# Designing an antibody against an Oceanospirillum DUF501 domain-containing protein

Target sequence: MYQKTDITPTPALIDKIEQQIGRAPRGIQAISATDSLGTPLVVRMHSIVDKKPFPTLYWMTSELLKKEISHIEARGEIKALEERLIEDPEFLAQYHASHQDYIDQRWHYMSPEEQVFAEQAGFVKLLKEKGVGGIANWDTVRCLHTQYAHHLCGYNVVGQWMDETFAIADLIP

Starting antibody Fv: VH: EVQLVQSGAEVKKPGASVKVSCKASGFTNPYAFIHWVRQRPGQGLEWIGWIIRVNSKTMFDPKFQGKARITVDASISTAYLELSRLRSDDTAVYYCSRDNLKYWGQGTLVTVSS VL: AVVMTQTPLSLPVTLGQPASISCKSSQSLLKRKGKYGLNWFQQRPGQSPKRLIYLASKRYSGVPDRFSGSGSGTDFTLKISRVEAEDLGVYYCWQNLDLPYTFGQGTKLEIK

The two are predicted to dock like this:
Amino acid sequence: MYQKTDITPTPALIDKIEQQIGRAPRGIQAISATDSLGTPLVVRMHSIVDKKPFPTLYWMTSELLKKEISHIEARGEIKALEERLIEDPEFLAQYHASHQDYIDQRWHYMSPEEQVFAEQAGFVKLLKEKGVGGIANWDTVRCLHTQYAHHLCGYNVVGQWMDETFAIADLIP
Amino acid sequence: EVQLVQSGAEVKKPGASVKVSCKASGFTNPYAFIHWVRQRPGQGLEWIGWIIRVNSKTMFDPKFQGKARITVDASISTAYLELSRLRSDDTAVYYCSRDNLKYWGQGTLVTVSS
Amino acid sequence: AVVMTQTPLSLPVTLGQPASISCKSSQSLLKRKGKYGLNWFQQRPGQSPKRLIYLASKRYSGVPDRFSGSGSGTDFTLKISRVEAEDLGVYYCWQNLDLPYTFGQGTKLEIK
Repeated sequence: MYQKTDITPTPALIDKIEQQIGRAPRGIQAISATDSLGTPLVVRMHSIVDKKPFPTLYWMTSELLKKEISHIEARGEIKALEERLIEDPEFLAQYHASHQDYIDQRWHYMSPEEQVFAEQAGFVKLLKEKGVGGIANWDTVRCLHTQYAHHLCGYNVVGQWMDETFAIADLIP
Repeated sequence: EVQLVQSGAEVKKPGASVKVSCKASGFTNPYAFIHWVRQRPGQGLEWIGWIIRVNSKTMFDPKFQGKARITVDASISTAYLELSRLRSDDTAVYYCSRDNLKYWGQGTLVTVSS
Repeated sequence: AVVMTQTPLSLPVTLGQPASISCKSSQSLLKRKGKYGLNWFQQRPGQSPKRLIYLASKRYSGVPDRFSGSGSGTDFTLKISRVEAEDLGVYYCWQNLDLPYTFGQGTKLEIK
């Protein structure tokens, strides 16, 4: 079972995350989900990085989950989900609520200083409109990794569907 | 393993009210839509309306506005259809349904007669 | 409200032969990307309705391929290529584009 967390990364945790993703991480604000052994699954990113907007709030670090989710994507599930968004107005409303949850969390975790900077630099509209994984068009699905990372930390109907359909959560130690 | 189980048949006199329940198992989505659909004897399906679980927002076909009331008790995963000032032409099977009408309850017969 | 009109209301059939049911809407059911918000349901005697077709032409999982849907705009058709005994019952078209959602009157498929 995974746990939602809000852990400020130590140098040791940064090293572990680097091993997981294969490169030095930047802009990590916290570890937002871990498995039962304390291994990071999702990191939360600052929404302002190097004086620029960074609309990807949650980033998946788990090699196992990334691999399994890539297999789901390879089966054409993104196209099937986009067809479902057309077919099912309830699923569409739930997906839009997922994007709104992502945006609400982005603003919740921005410091007052980051919020002031975003206002002065003209980034407010972008940071209030870019949804899960920074997507502009809320009627499309870009990447299941980002959807699932959000699901572990908030409300995401695509991630919920992935658990119901593929039992992804059962893979988490 | 979604299952929708409705309350049993009801017999009512004209002018009374009735409250039909629909208990869902496996409900985890806070934004679930729960629909009610009517089928009068020997007639077709009529969409009554829906309620959204998380905020109790409802939508009705105008012909049921003021006749039907839909509520939800999230703590017991149960939605309700209440029909007021019953008339004989309210005699019907009432179905609950969810997930864009994918899952259906077994139906509840409401009979209105003097 | 969008009015859905089915013809015929009763369709006598011979097992093994094709059947065709028409549904007309009072306005276009066009969604985005050329898709239509027209669905078909089957209701066997004494049972709850069951989904058959979505987006005018797509079959739900587990629906036999003898069922097909077609149409565009306001005119839609459900076809059964070879009627089987289990196909007897009532068929409804349903639009889920505009609230209130509306059904057609139903077409009863019955043995001649």

## The site

The site combines helical target residues, including E83, I86, E87, E90, Q94, A97 and Q160, with loop residues such as D88, Y155 and N156. Initially, the light chain sits mainly against E83, I86 and E87, and the heavy chain against the stretch from D88 to A97 and against Y155.

Binder residues are always marked heavy or light; unmarked residues are the target's. Numbering is sequential along each chain. Nothing here is measured: every structure and every effect on binding is a model's prediction. Each variant is compared with the parent sequence, the best design so far.

## CDR-L1 and CDR-H1

Problem: Is the binder predicted to bind better or worse after light K33→R?

Solution: Much worse. Light K33 rests against I86, while the arginine variant has no reliable pose. Charge is conserved, so the bulkier tip may be responsible.

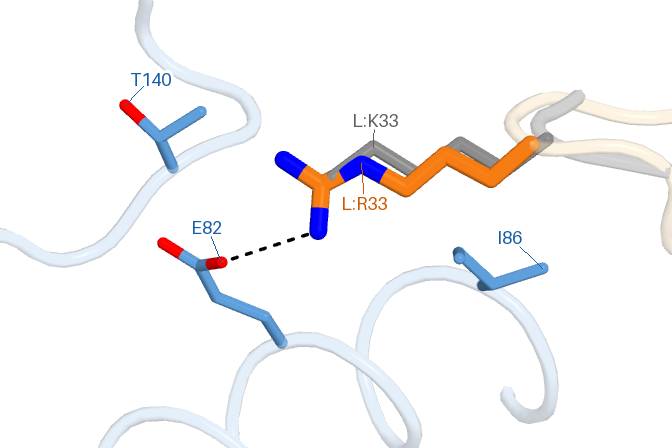
Light K33→R near target E82, I86 and T140, with the old side chain gray, the new orange and target residues blue. Each close-up shows one of several predicted models, with close polar atoms joined by dashes; the description keeps to bonds found in a majority of the models.

Problem: Is predicted binding improved by heavy N29→D/F33→M?

Solution: It appears so, and this becomes the parent sequence. Heavy position 29 trades hydrogen bonds to Q94 and Y155 for one to Q160. Flexible methionine covers E90 and A93, as phenylalanine did. The pose shifts, moving heavy Y31 off A97 and onto N156 and V157. Neither change can be credited alone.

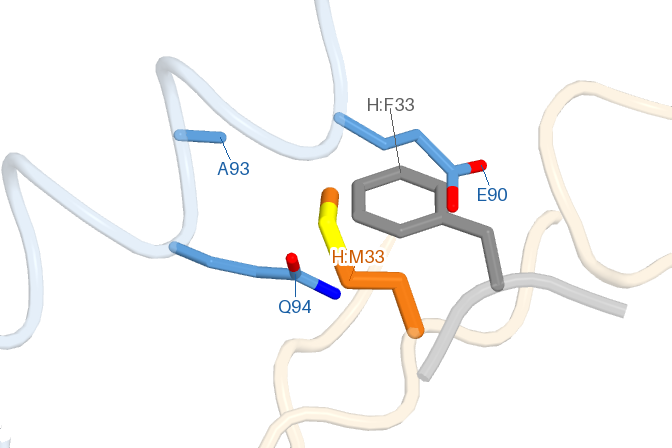
Heavy F33→M beside target E90, A93 and Q94.

## The heavy-chain loops

Problem: How does heavy N100→A stack up against the parent sequence on predicted binding?

Solution: Far behind it. This CDR-H3 asparagine hydrogen-bonds to D88 and packs against E90. Alanine keeps only a backbone hydrogen bond to E90, suggesting that the side-chain amide matters.

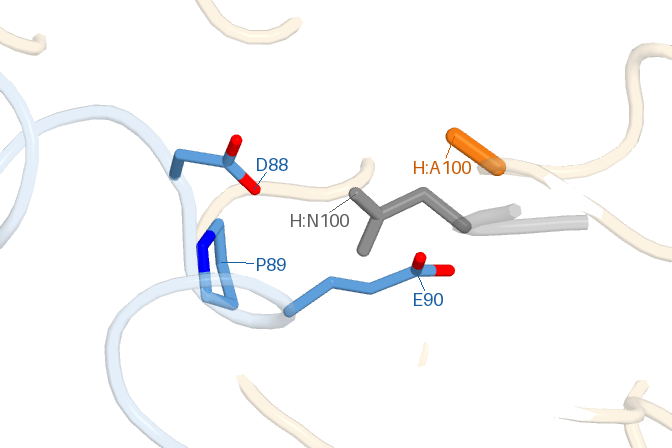
Heavy N100→A beside target D88, P89 and E90.

Problem: Suppose heavy T28→I were present. Would a poorer binder be expected?

Solution: Yes, a much poorer one. Heavy T28 has no lasting target contact, and the variant cannot be placed confidently. Contacts do not explain this; isoleucine may disturb CDR-H1's shape.

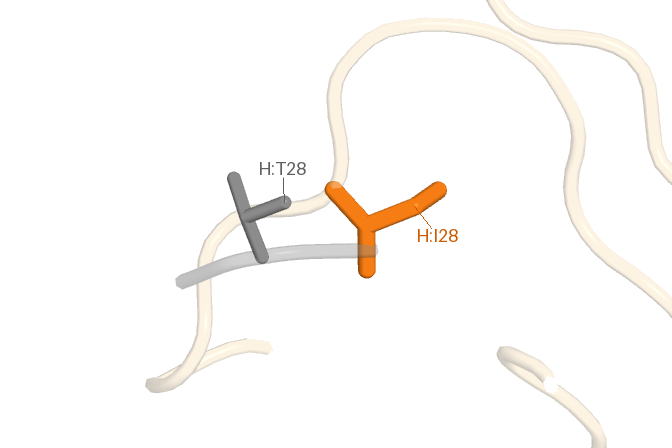
Heavy T28→I overlaid on the parent pose, with no target residue close enough to draw.

Problem: Should the binder bind better or worse after heavy N100→H?

Solution: Much worse, the model predicts, and no dependable pose emerges. Histidine can hydrogen-bond, but its ring may not fit where asparagine meets D88 and E90.

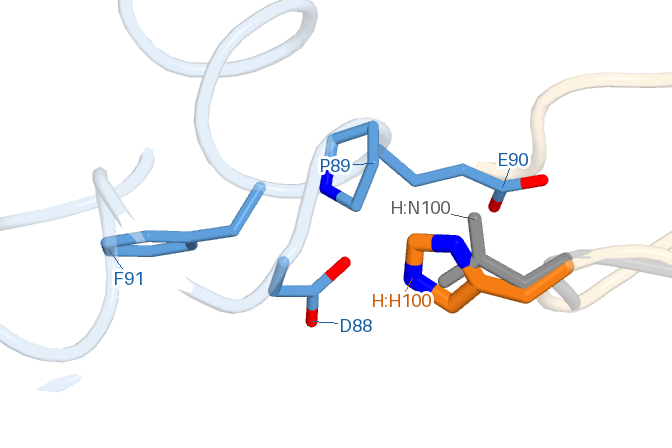
Heavy N100→H overlaid on the parent pose, near target D88, P89, E90 and F91.

Problem: Is the binder improved by heavy Y31→R/N100→S?

Solution: It appears not; predicted binding worsens. Arginine gains a salt bridge to E164 and a hydrogen bond to Q160, but gives up tyrosine's N156 contacts. Serine hydrogen-bonds to E90 but misses D88, and heavy D29 releases Q160. The new bonds apparently cannot cover the losses, though either change could be responsible.

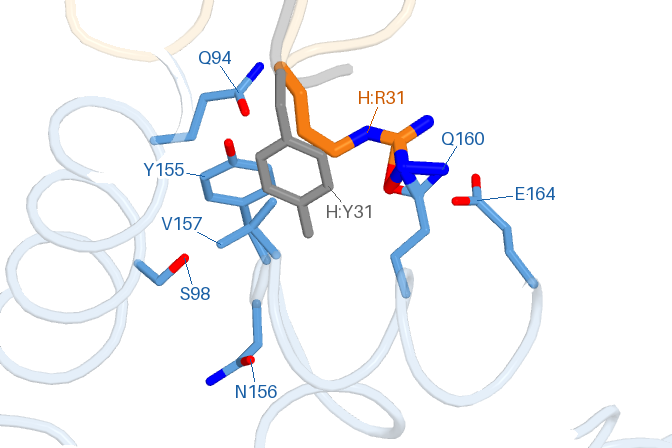
Heavy Y31→R among target Q94, Y155, N156, V157, Q160 and E164.

Problem: How does heavy V54→F compare with the parent sequence on predicted binding?

Solution: Ahead of it, so the change is carried forward. In CDR-H2, valine touches only Y155, while phenylalanine also reaches A97 and D101. The larger ring probably buries surface that valine leaves open.

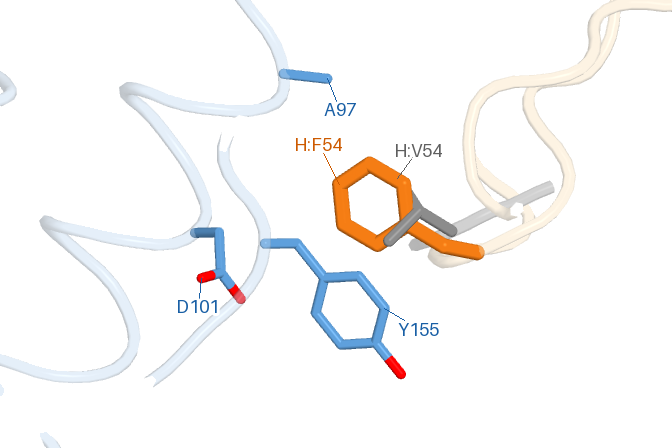
Heavy V54→F beside target A97, D101 and Y155.

Problem: Would heavy N100→Y make this a poorer binder?

Solution: Yes, a far poorer one in the model. Tyrosine lies against P89 and E90 but loses asparagine's hydrogen bonds to D88 and the E90 backbone. Light K31 and light N96 also lose packing. Bulk seems no substitute for a well-placed amide.

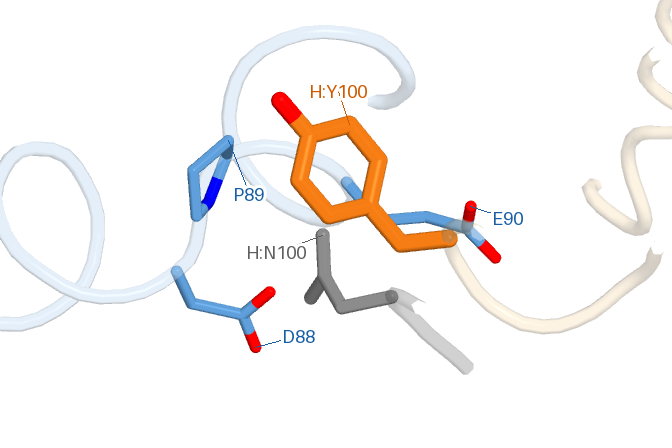
Heavy N100→Y beside target D88, P89 and E90.

## The aromatic patch and the acidic helix

Problem: Is binding predicted to be better or worse after heavy Y31→F/light L55→N?

Solution: Neither; it should be similar, and the parent sequence stays. Phenylalanine keeps tyrosine's packing on Q94, Y155, N156, V157 and Q160, losing the hydrogen bond to the N156 backbone. In CDR-L2, asparagine gives up leucine's contact with E87, while light K31 gains a hydrogen bond to that residue's backbone. The hydroxyl and the leucine both look dispensable, unless the effects cancel.

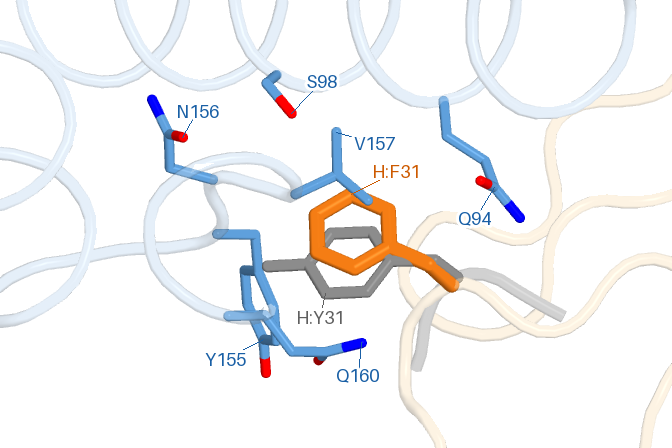
Heavy Y31→F among target Q94, Y155, N156, V157 and Q160.

Problem: Does light R32→P improve the binder?

Solution: It appears not; predicted binding barely changes, so the parent sequence is kept. Proline sits on I86 as arginine does, though light K33 loses its salt bridge to E83. Light position 32 seems not to need a charge.

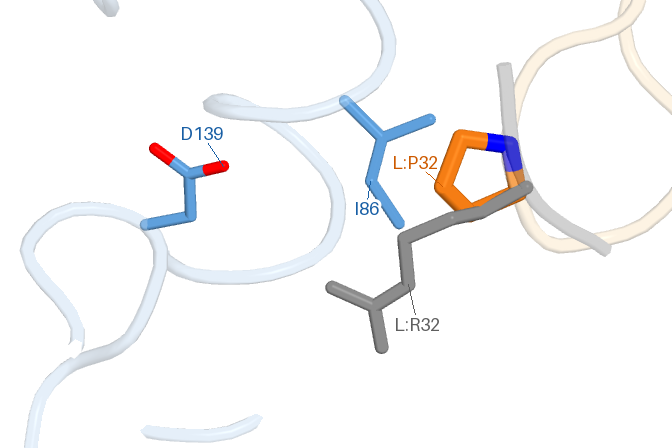
Light R32→P near target I86 and D139.

Problem: How does heavy Y31→R/M33→F stack up against the parent sequence?

Solution: Far behind it on predicted binding. Arginine touches A97 and Y155 but abandons N156, V157 and Q160. Phenylalanine keeps E90, losing methionine's contacts with A93 and Q94. The pose shifts, pulling heavy F54 off A97 and D101 and breaking the bond from heavy N100 to D88. A new salt bridge between light R32 and D139 apparently cannot compensate.

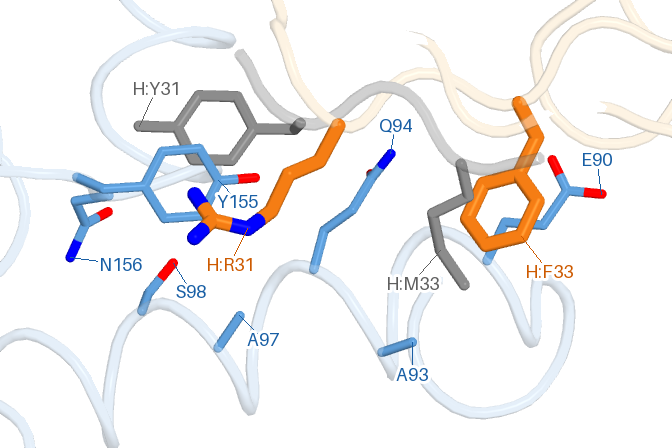
Heavy Y31→R/M33→F near target E90, A93, Q94, A97, Y155 and N156.

Problem: Suppose heavy Y31→S were present. Would predicted binding be poorer?

Solution: Yes, much poorer. Serine hydrogen-bonds to Y155 and Q160 but lacks tyrosine's reach to N156 and V157. Heavy F54 leaves A97, and heavy D29 approaches the like-charged E164. Together with the phenylalanine variant, this suggests that the ring matters more than the hydroxyl.

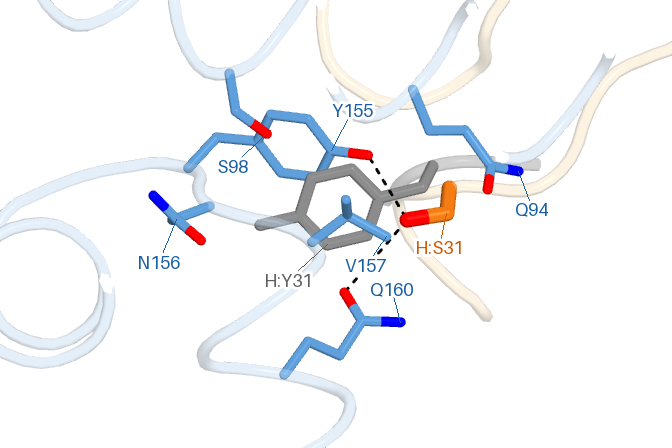
Heavy Y31→S among target Q94, Y155, N156, V157 and Q160.

Problem: Is binding expected to be better or worse after heavy D29→N/F54→V?

Solution: Much worse. Asparagine loses aspartate's hydrogen bond to Q160, and valine retreats from A97 and D101, keeping only Y155. This agrees with the earlier gain from heavy F54 and hints that heavy D29 helps too, though its share is not isolated.

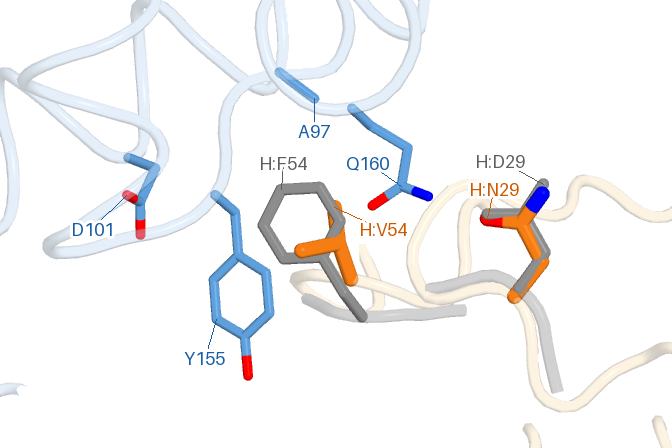
Heavy D29→N/F54→V near target A97, D101, Y155 and Q160.

Problem: Is the binder improved by heavy F54→W/N100→A?

Solution: It appears not; predicted binding worsens sharply. No trustworthy pose remains to show what replaces the contacts at A97, D101, Y155, D88 and E90. Heavy N100→A is already costly alone, so tryptophan cannot be judged separately.

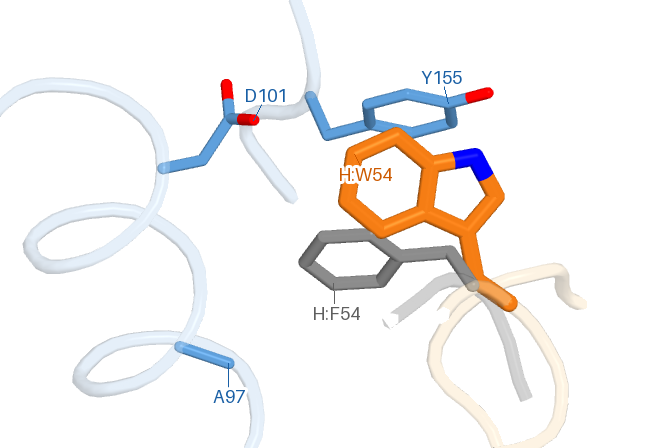
Heavy F54→W overlaid on the parent pose, near target A97, D101 and Y155.

## What the target wants

The best design carries heavy N29→D/F33→M/V54→F. It has a confidently modelled interface and is predicted to bind far better than the start.

Final sequence: VH: EVQLVQSGAEVKKPGASVKVSCKASGFTDPYAMIHWVRQRPGQGLEWIGWIIRFNSKTMFDPKFQGKARITVDASISTAYLELSRLRSDDTAVYYCSRDNLKYWGQGTLVTVSS VL: AVVMTQTPLSLPVTLGQPASISCKSSQSLLKRKGKYGLNWFQQRPGQSPKRLIYLASKRYSGVPDRFSGSGSGTDFTLKISRVEAEDLGVYYCWQNLDLPYTFGQGTKLEIK

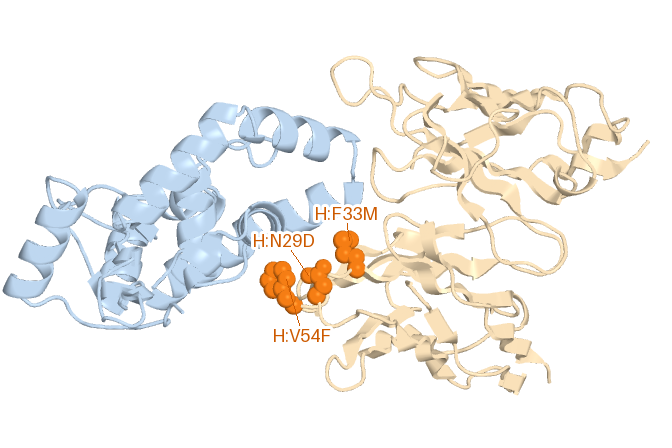
The final complex, target pale blue and binder pale orange, with side chains that differ from the start as orange spheres.

The predictions favor aromatic rings on either side of the Y155 contact: tyrosine, or probably phenylalanine, at heavy 31 to cover Q94, N156 and V157, and phenylalanine at heavy 54 to reach A97 and D101. They favor asparagine at heavy 100, bonding to D88 and E90, and the pairing of heavy D29 at Q160 with heavy M33 over E90, A93 and Q94.

In the modelled complex, light-chain lysines meet the acidic helix, with light K33 pairing with E83, and light K35 and light K58 with E87. Light positions 32 and 55 appear more tolerant.

The predictions argue against replacing heavy N100 with smaller or ring-shaped side chains, trading the heavy 31 ring for polar contacts, or introducing isoleucine at heavy 28 or arginine at light 33.